User: The target is the MSP domain of mouse Motile sperm domain-containing protein 1.

Target sequence: PVFVFPTELIFYADDQSTHKQVLTLYNPYEFALKFKVLCTTPNKYVVVDAAGAVKPQCCVDIVIRHRDVRSCHYGVIDKFRLQVSEQSQRKALGRKEVIATLLPSAKEQQKEEEEKRIKEHLTESVFF

Starting minibinder: QDRLPEFMTPQERRLFRRWLREAHRLRDAGEDPELADYLEALMDVILEKASAREAEARARAAQ

Co-folded model of the target and the binder:
Amino acid sequence: PVFVFPTELIFYADDQSTHKQVLTLYNPYEFALKFKVLCTTPNKYVVVDAAGAVKPQCCVDIVIRHRDVRSCHYGVIDKFRLQVSEQSQRKALGRKEVIATLLPSAKEQQKEEEEKRIKEHLTESVFF
Amino acid sequence: QDRLPEFMTPQERRLFRRWLREAHRLRDAGEDPELADYLEALMDVILEKASAREAEARARAAQ
């Protein structure tokens, strides 16, 4: 099995701090792993590093940058696939998918949630 | 650029490895798939906690 987190990345067009996100690949084994990252939409993302190795009982960070935050991409679910093998014997251990979505606004989502909470509280106040 | 898995305590790493070995043994032997599923669920819980710890640590580093 492959141990990577998080398995869902959400990028917000209006929040530059979300345009760089990090996956962590954990190697619990006493042997080194080799990994490769594939992407269904390589024109939208930069992956650093897209291939490499992980020492026994260590982890590695894989950086994913969104480079095309145009509105035509909103709500589209993209996928990364991490393929992992045992380095010394080149034996496949498995693969794991991570989904990625671009949404238009973190501020609008927060605003809508706050308005919903306020509306619910006002309704309760009317009955009391 | 390998790093130590500081998102888990030494005890959590030992438990994770023990559960991984036992789940592999059960599936390889064709035994008790429900127990193997349960052990894998326990490993997922540790990874979810690890993800939360890493997210919190990155947020503090950005301040």
């Amino acid at each position: 099995p492959v141990f990577v987190f998080p398995t869902e990345l959400i990028f917000y067009a209006d929040d530059q701090s979300t345009h760089k996100q990090v996956l962590t690949l954990y190697n619990p084994y006493e042997f080194a792993l080799k990994f490769k990252v594939l992407c269904t939409t390589p024109n939208k993302y930069v992956v650093v590093d897209a291939a490499g190795a992980v020492k026994p009982q260590c982890c590695v960070d894989i950086v994913i940058r969104h480079r095309d935050v145009r509105s035509c991409h909103y709500g589209v679910i993209d996928k990364f696939r991490l393929q992992v093998s045992e380095q010394s014997q080149r034996k496949a251990l498995g693969r794991k998918e991570v989904i990625a979505t671009l949404l238009p606004s973190a501020k609008e989502q927060q605003k809508e949630e706050e308005e919903k909470r306020i509306k619910e509280h006002l309704t309760e106040s009317v009955f009391f | 650029q390998d790093r130590l898995p500081e998102f888990m305590t030494p005890q959590e790493r030992r438990l994770f490895r023990r559960w991984l070995r036992e789940a592999h043994r059960l599936r390889d032997a064709g035994e008790d798939p429900e127990l193997a599923d349960y052990l894998e669920a326990l490993m997922d819980v540790i990874l979810e906690k690890a993800s939360a710890r890493e997210a919190e640590a990155r947020a503090r580093a950005a301040q």

Reply: Every verdict on binding here comes from a prediction, as does every structure, and none is measured.

User: What does D2->W/P5->Y do in the binder's N-terminal loop?

Reply: Predicted affinity falls. In the starting design, D2 rests against target V54 and K55 and hydrogen-bonds to the K55 backbone, while binder P5 lies against target Y26. Neither aromatic replacement keeps a steady contact, and the binder adopts a different pose. The rings may be too bulky here, though the two effects cannot be separated. The starting design remains the parent, the best design so far.

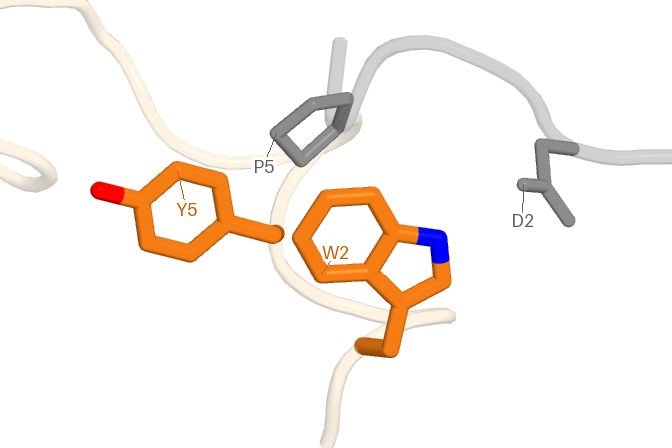
Close-up of D2->W/P5->Y with the old binder laid onto the new pose, old side chains gray and new ones orange; target residues, otherwise blue, are too distant to draw. These views use one predicted model apiece and draw its polar contacts as dashes; a bond that most other predictions lack is treated as absent in the text.

User: What about R3->N, in the same loop?

Reply: Computed binding is about unchanged. Binder R3 lies against target C59, shares a backbone hydrogen bond with it and forms a salt bridge with target D61. N3 keeps none of these, and the pose is different. The contacts do not explain why this costs so little. The parent stays.

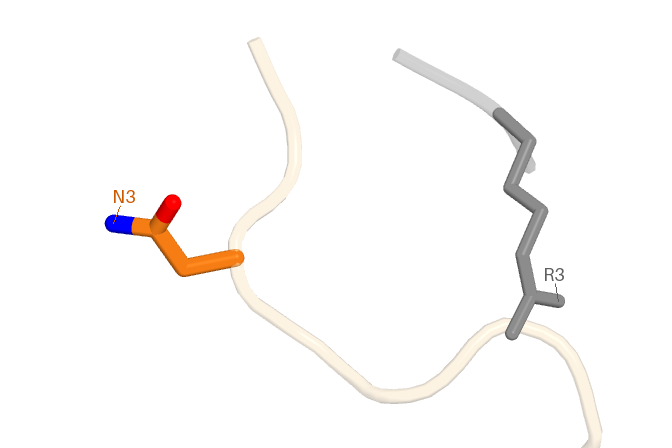
Close-up of R3->N, with the old binder overlaid on the new pose and no target residue near enough to draw.

User: How does L47->W/A50->F fare in helix 2?

Reply: It comes out about level in the prediction. Binder L47 touches target F3 and F5; W47 keeps both, adds target V4 and Y26, and hydrogen-bonds to the V4 backbone. Binder F50, however, loses the contact A50 has with target F5. Elsewhere, salt bridges form to target E30 and K91, while binder F7 leaves target Y26 and C59. Gains and losses may cancel, and neither substitution is kept.

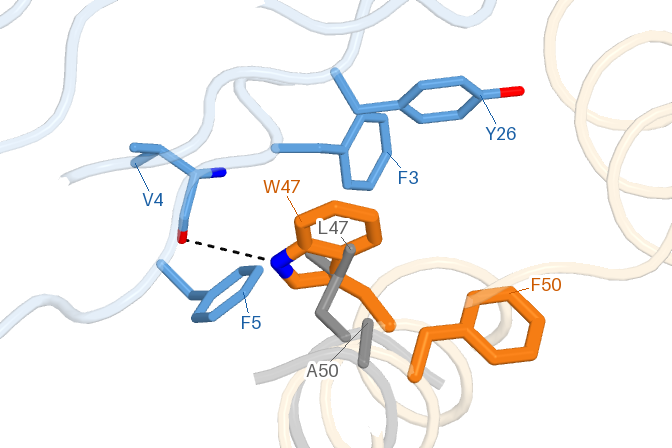
Close-up of L47->W/A50->F with target F3, V4, F5 and Y26.

User: And L20->F/E54->R, with a substitution in each helix?

Reply: This step is predicted to strengthen binding. In helix 2, binder E54 touches target F5 but puts its negative charge near target D61. R54 instead forms a salt bridge with D61 and lies against target C59. In helix 1, F20 retains leucine's contacts with target F3, P28 and Y29, but not P1. The pose shifts, and binder Q1 gains hydrogen bonds to the backbone of target A53 and K55. Turning repulsion into attraction plausibly helps, although this step isolates neither substitution. Both enter the parent.

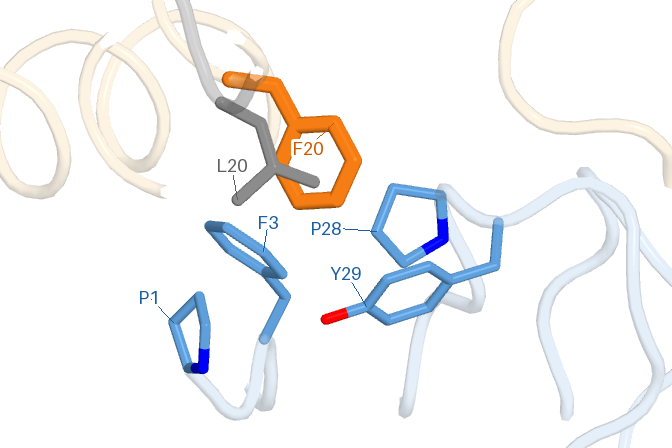
Close-up of L20->F with target P1, F3, P28 and Y29.

User: What happens with D44->Y/R54->Y in helix 2?

Reply: Computed binding goes down sharply. Binder D44 only grazes target F3, whereas Y44 rests against target F3 and K96 and hydrogen-bonds to the backbone of target V2. But the uncharged Y54 gives up both target C59 and the D61 salt bridge, and the pose shifts. Losing that bridge is a likely cause, though Y44 may contribute. The pair is dropped.

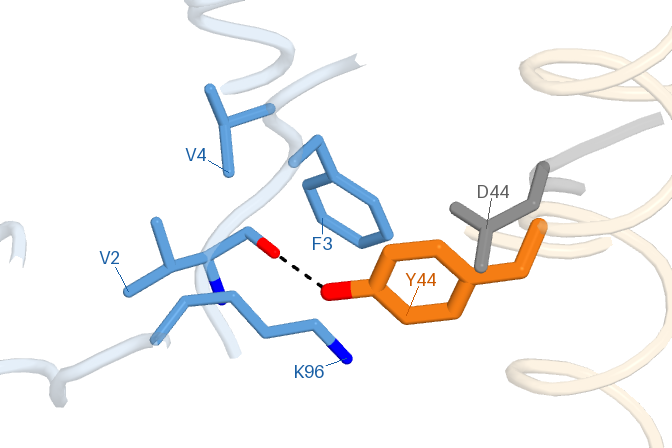
Close-up of D44->Y with target V2, F3, V4 and K96.

User: What does F20->Y do in helix 1?

Reply: It underperforms in silico by a wide margin. Like F20, binder Y20 meets target F3, P28 and Y29, and it adds a hydrogen bond to Y29. Elsewhere, binder L4 and E48 reach target F5, but binder F16 loses target P28 and binder R58 loses its salt bridge to target D61. Accommodating the hydroxyl may disturb the wider fit, though the local contacts hardly explain so large a drop. The parent keeps F20.

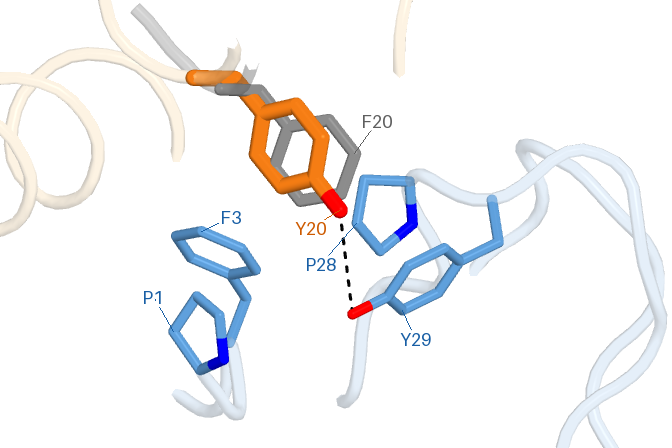
Close-up of F20->Y with target P1, F3, P28 and Y29.

User: How about S51->L in helix 2?

Reply: Predicted affinity rises substantially. Binder S51 touches only target F5, while L51 spans target F5 and T24. Binder D44 and E48 also settle against F5. Leucine's larger, nonpolar side chain probably covers the phenyl ring and the threonine methyl group better than a small, polar serine can. L51 is carried forward.

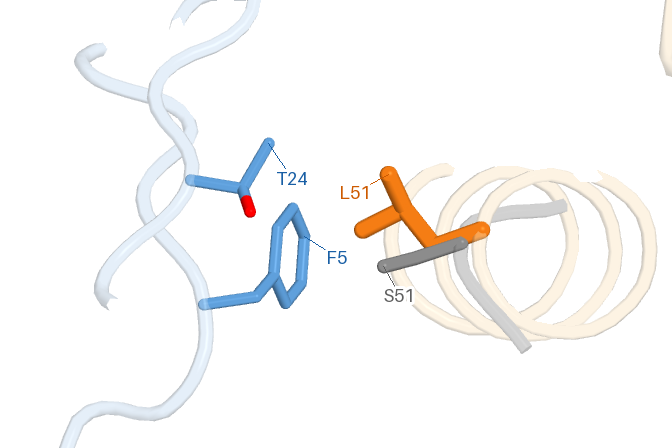
Close-up of S51->L with target F5 and T24.

User: And L51->Q at that position?

Reply: Glutamine comes out behind in the prediction. Binder Q51 still reaches target F5 and T24, and even hydrogen-bonds to T24. However, binder D44 and E48 lose target F5, and binder F16 loses target F3. Since both serine and glutamine trail leucine, the site seems to reward nonpolar surface; an amide must shed water to sit there, which a hydrogen bond may not repay. L51 stays.

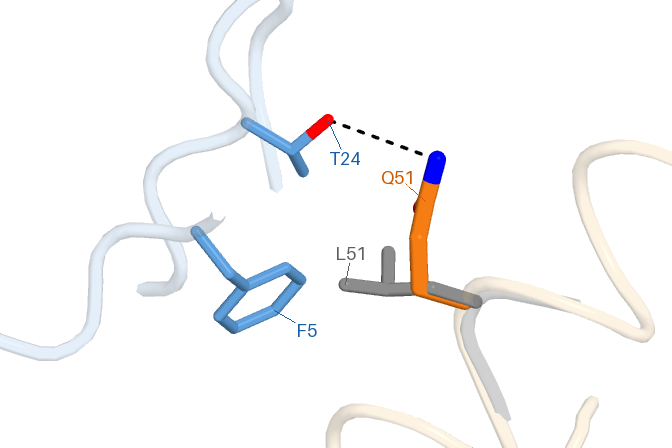
Close-up of L51->Q with target F5 and T24.

User: What does R3->N do in the current parent's loop?

Reply: Predicted affinity holds roughly steady. Here binder R3 hydrogen-bonds to the backbone of target P56, while N3 merely brushes target Q57 and C58. Binder Q1 loses its bonds to target A53 and K55, but binder F20 gains target P1 and binder H24 gains target Y29, perhaps compensating. The parent is unchanged.

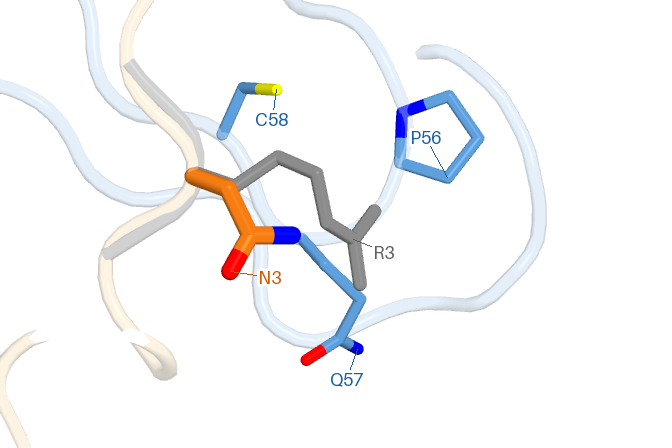
Close-up of R3->N with target P56, Q57 and C58.

User: What about R54->K in helix 2?

Reply: This is predicted to weaken binding greatly. Binder R54 lies against target C59 and pairs with target D61, whereas K54 scarcely reaches C59 and forms no salt bridge. The backbone hydrogen bond between binder D2 and target C59 also disappears. Positive charge alone appears insufficient: arginine's longer reach and broad guanidinium group may be what allows both contacts. R54 is retained.

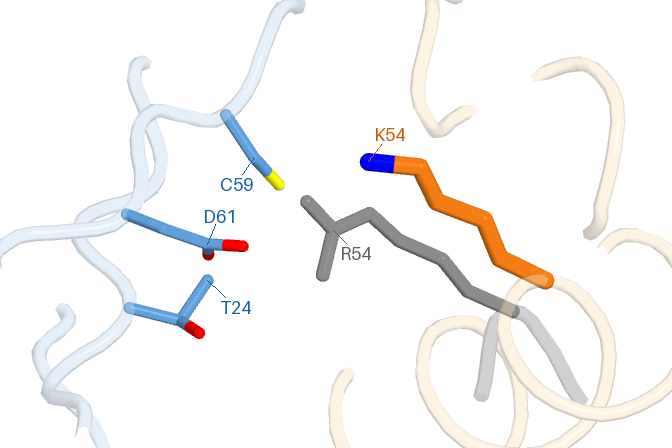
Close-up of R54->K with target T24, C59 and D61.

User: How does L47->V do in the same helix?

Reply: It slightly outperforms the parent in silico. Binder V47 touches target F3, F5 and Y26, just as L47 does in the parent. Elsewhere, binder M8 gains target Y26, and binder H24 meets and hydrogen-bonds to target Y29, while binder R3 loses its bond to target P56. The smaller side chain may let its neighbors settle a little differently. V47 joins the parent.

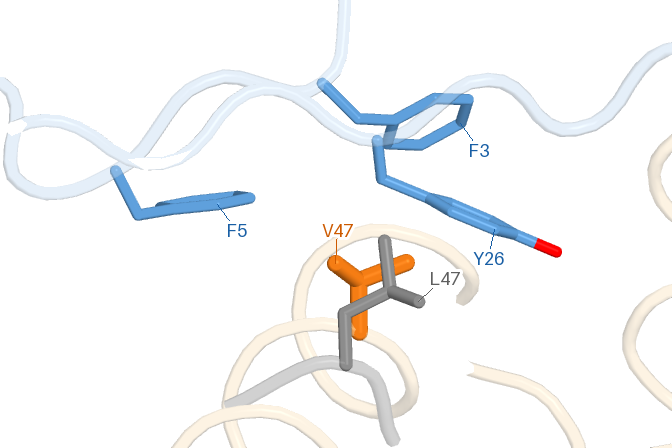
Close-up of L47->V with target F3, F5 and Y26.

User: What comes of R3->N/P5->A in the loop?

Reply: The prediction is essentially a tie. Binder R3 is by now only at the fringe of the interface, and N3 likewise just skims target Q57 and C58. Binder P5 rests on target Q57, which the smaller A5 hardly reaches. Neither original side chain seems to contribute much in this pose, and the parent stays as it is.

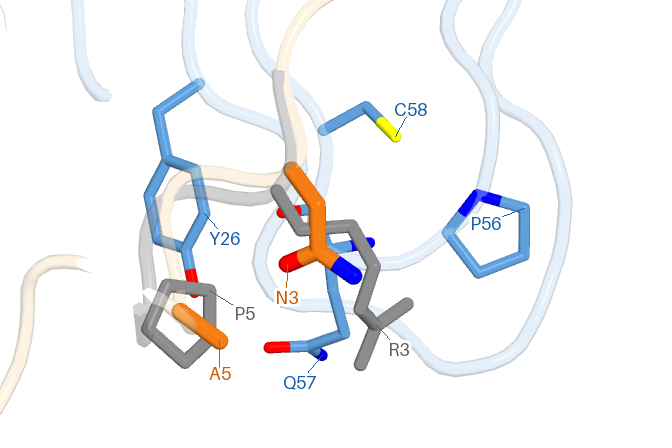
Close-up of R3->N/P5->A with target Y26, P56, Q57 and C58.

User: And F16->H in helix 1?

Reply: Computed binding goes down. Binder F16 sits against target F3, Y26 and P28, but H16 keeps only F3. Binder H24 also loses its hold on target Y29. The smaller, more polar imidazole probably fills this hydrophobic patch less well than a phenyl ring. F16 remains.

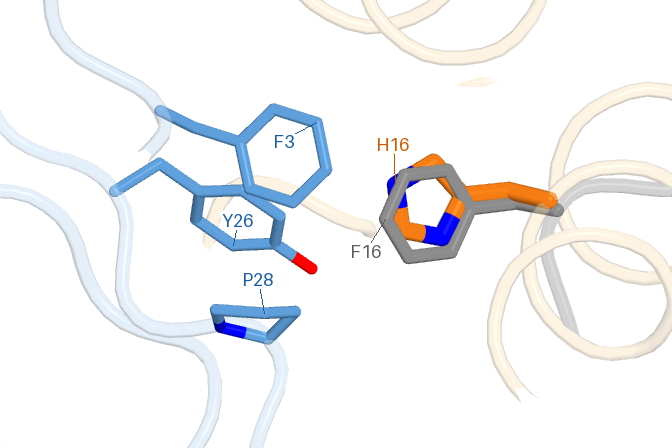
Close-up of F16->H with target F3, Y26 and P28.

User: What is the effect of L4->K in the loop?

Reply: Predicted affinity falls steeply. Binder L4 nestles against target Y26 and C59, and its backbone hydrogen-bonds to that of target Q57. K4 has no lasting contact, and binder Q1 loses target A53, K55 and C58. Binder F7 moves onto target Y26 and C59, apparently without making up the loss. Leucine likely anchors the loop on a surface that suits a charged side chain poorly. The parent keeps L4.

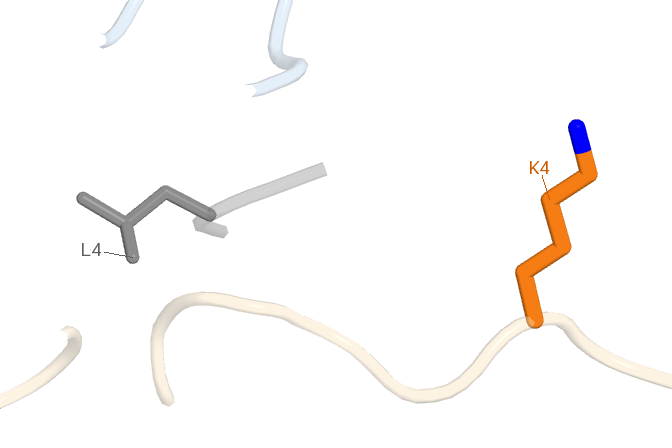
Close-up of L4->K, with the old binder overlaid on the new pose and no target residue near enough to draw.

User: How about R3->W/E48->I, in the loop and helix 2?

Reply: Computed binding hardly moves. Binder W3 lies against target Q57 and C58, which R3 only grazes, and binder I48 touches target F5 as E48 does. Binder Q1 loses target C58, so tryptophan may simply trade one contact for another. Neither substitution is adopted.

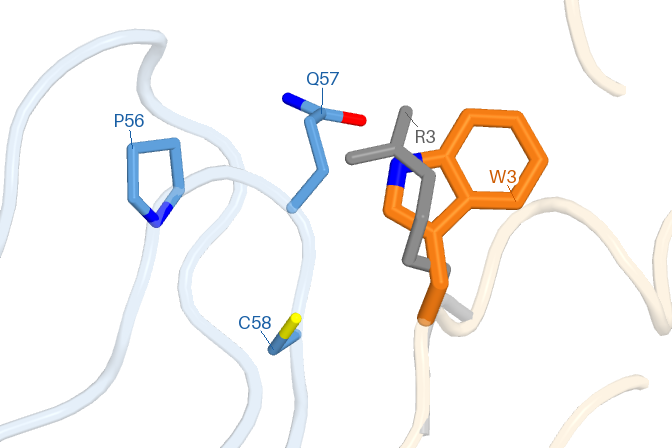
Close-up of R3->W with target P56, Q57 and C58.

User: Which design ranks highest overall?

Reply: The one carrying L20->F/L47->V/S51->L/E54->R. It comes out far ahead of the starting design in the prediction, with a confidently modelled interface.

Its sequence: QDRLPEFMTPQERRLFRRWFREAHRLRDAGEDPELADYLEALMDVIVEKALARRAEARARAAQ

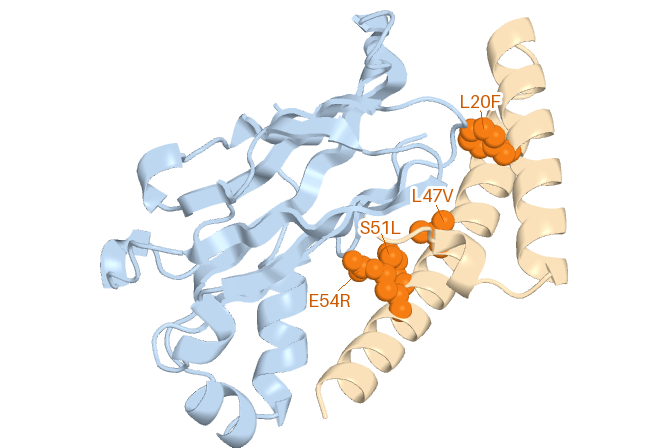
The whole final complex, with the target pale blue, the binder pale orange and side chains that differ from the start shown as orange spheres.

User: What does this target want from a binder?

Reply: The predictions favor nonpolar cover for the target's strand residues F3, F5, T24 and Y26 and the adjoining loop at P28 and Y29. On binder helix 2, that means leucine at 51 and a hydrophobic residue at 47, with valine slightly preferred to leucine. On helix 1, it means phenylalanine at 16 and 20, although F20's advantage over leucine is never isolated. Beside this patch, they favor arginine at binder 54, reaching target C59 and pairing with target D61, which binder R58 also engages.

In the binder's loop, they favor leucine at 4 against target Y26 and C59, with binder Q1, D2 and L4 hydrogen-bonding to the target backbone between A53 and C59. Binder position 3 tolerates quite different side chains.

The predictions argue against more polar replacements at binder 16, 20 and 51, even ones that add a hydrogen bond. They also disfavor lysine at 4, aromatic rings at 2 and 5 together, and giving up arginine at 54, even for another positive charge.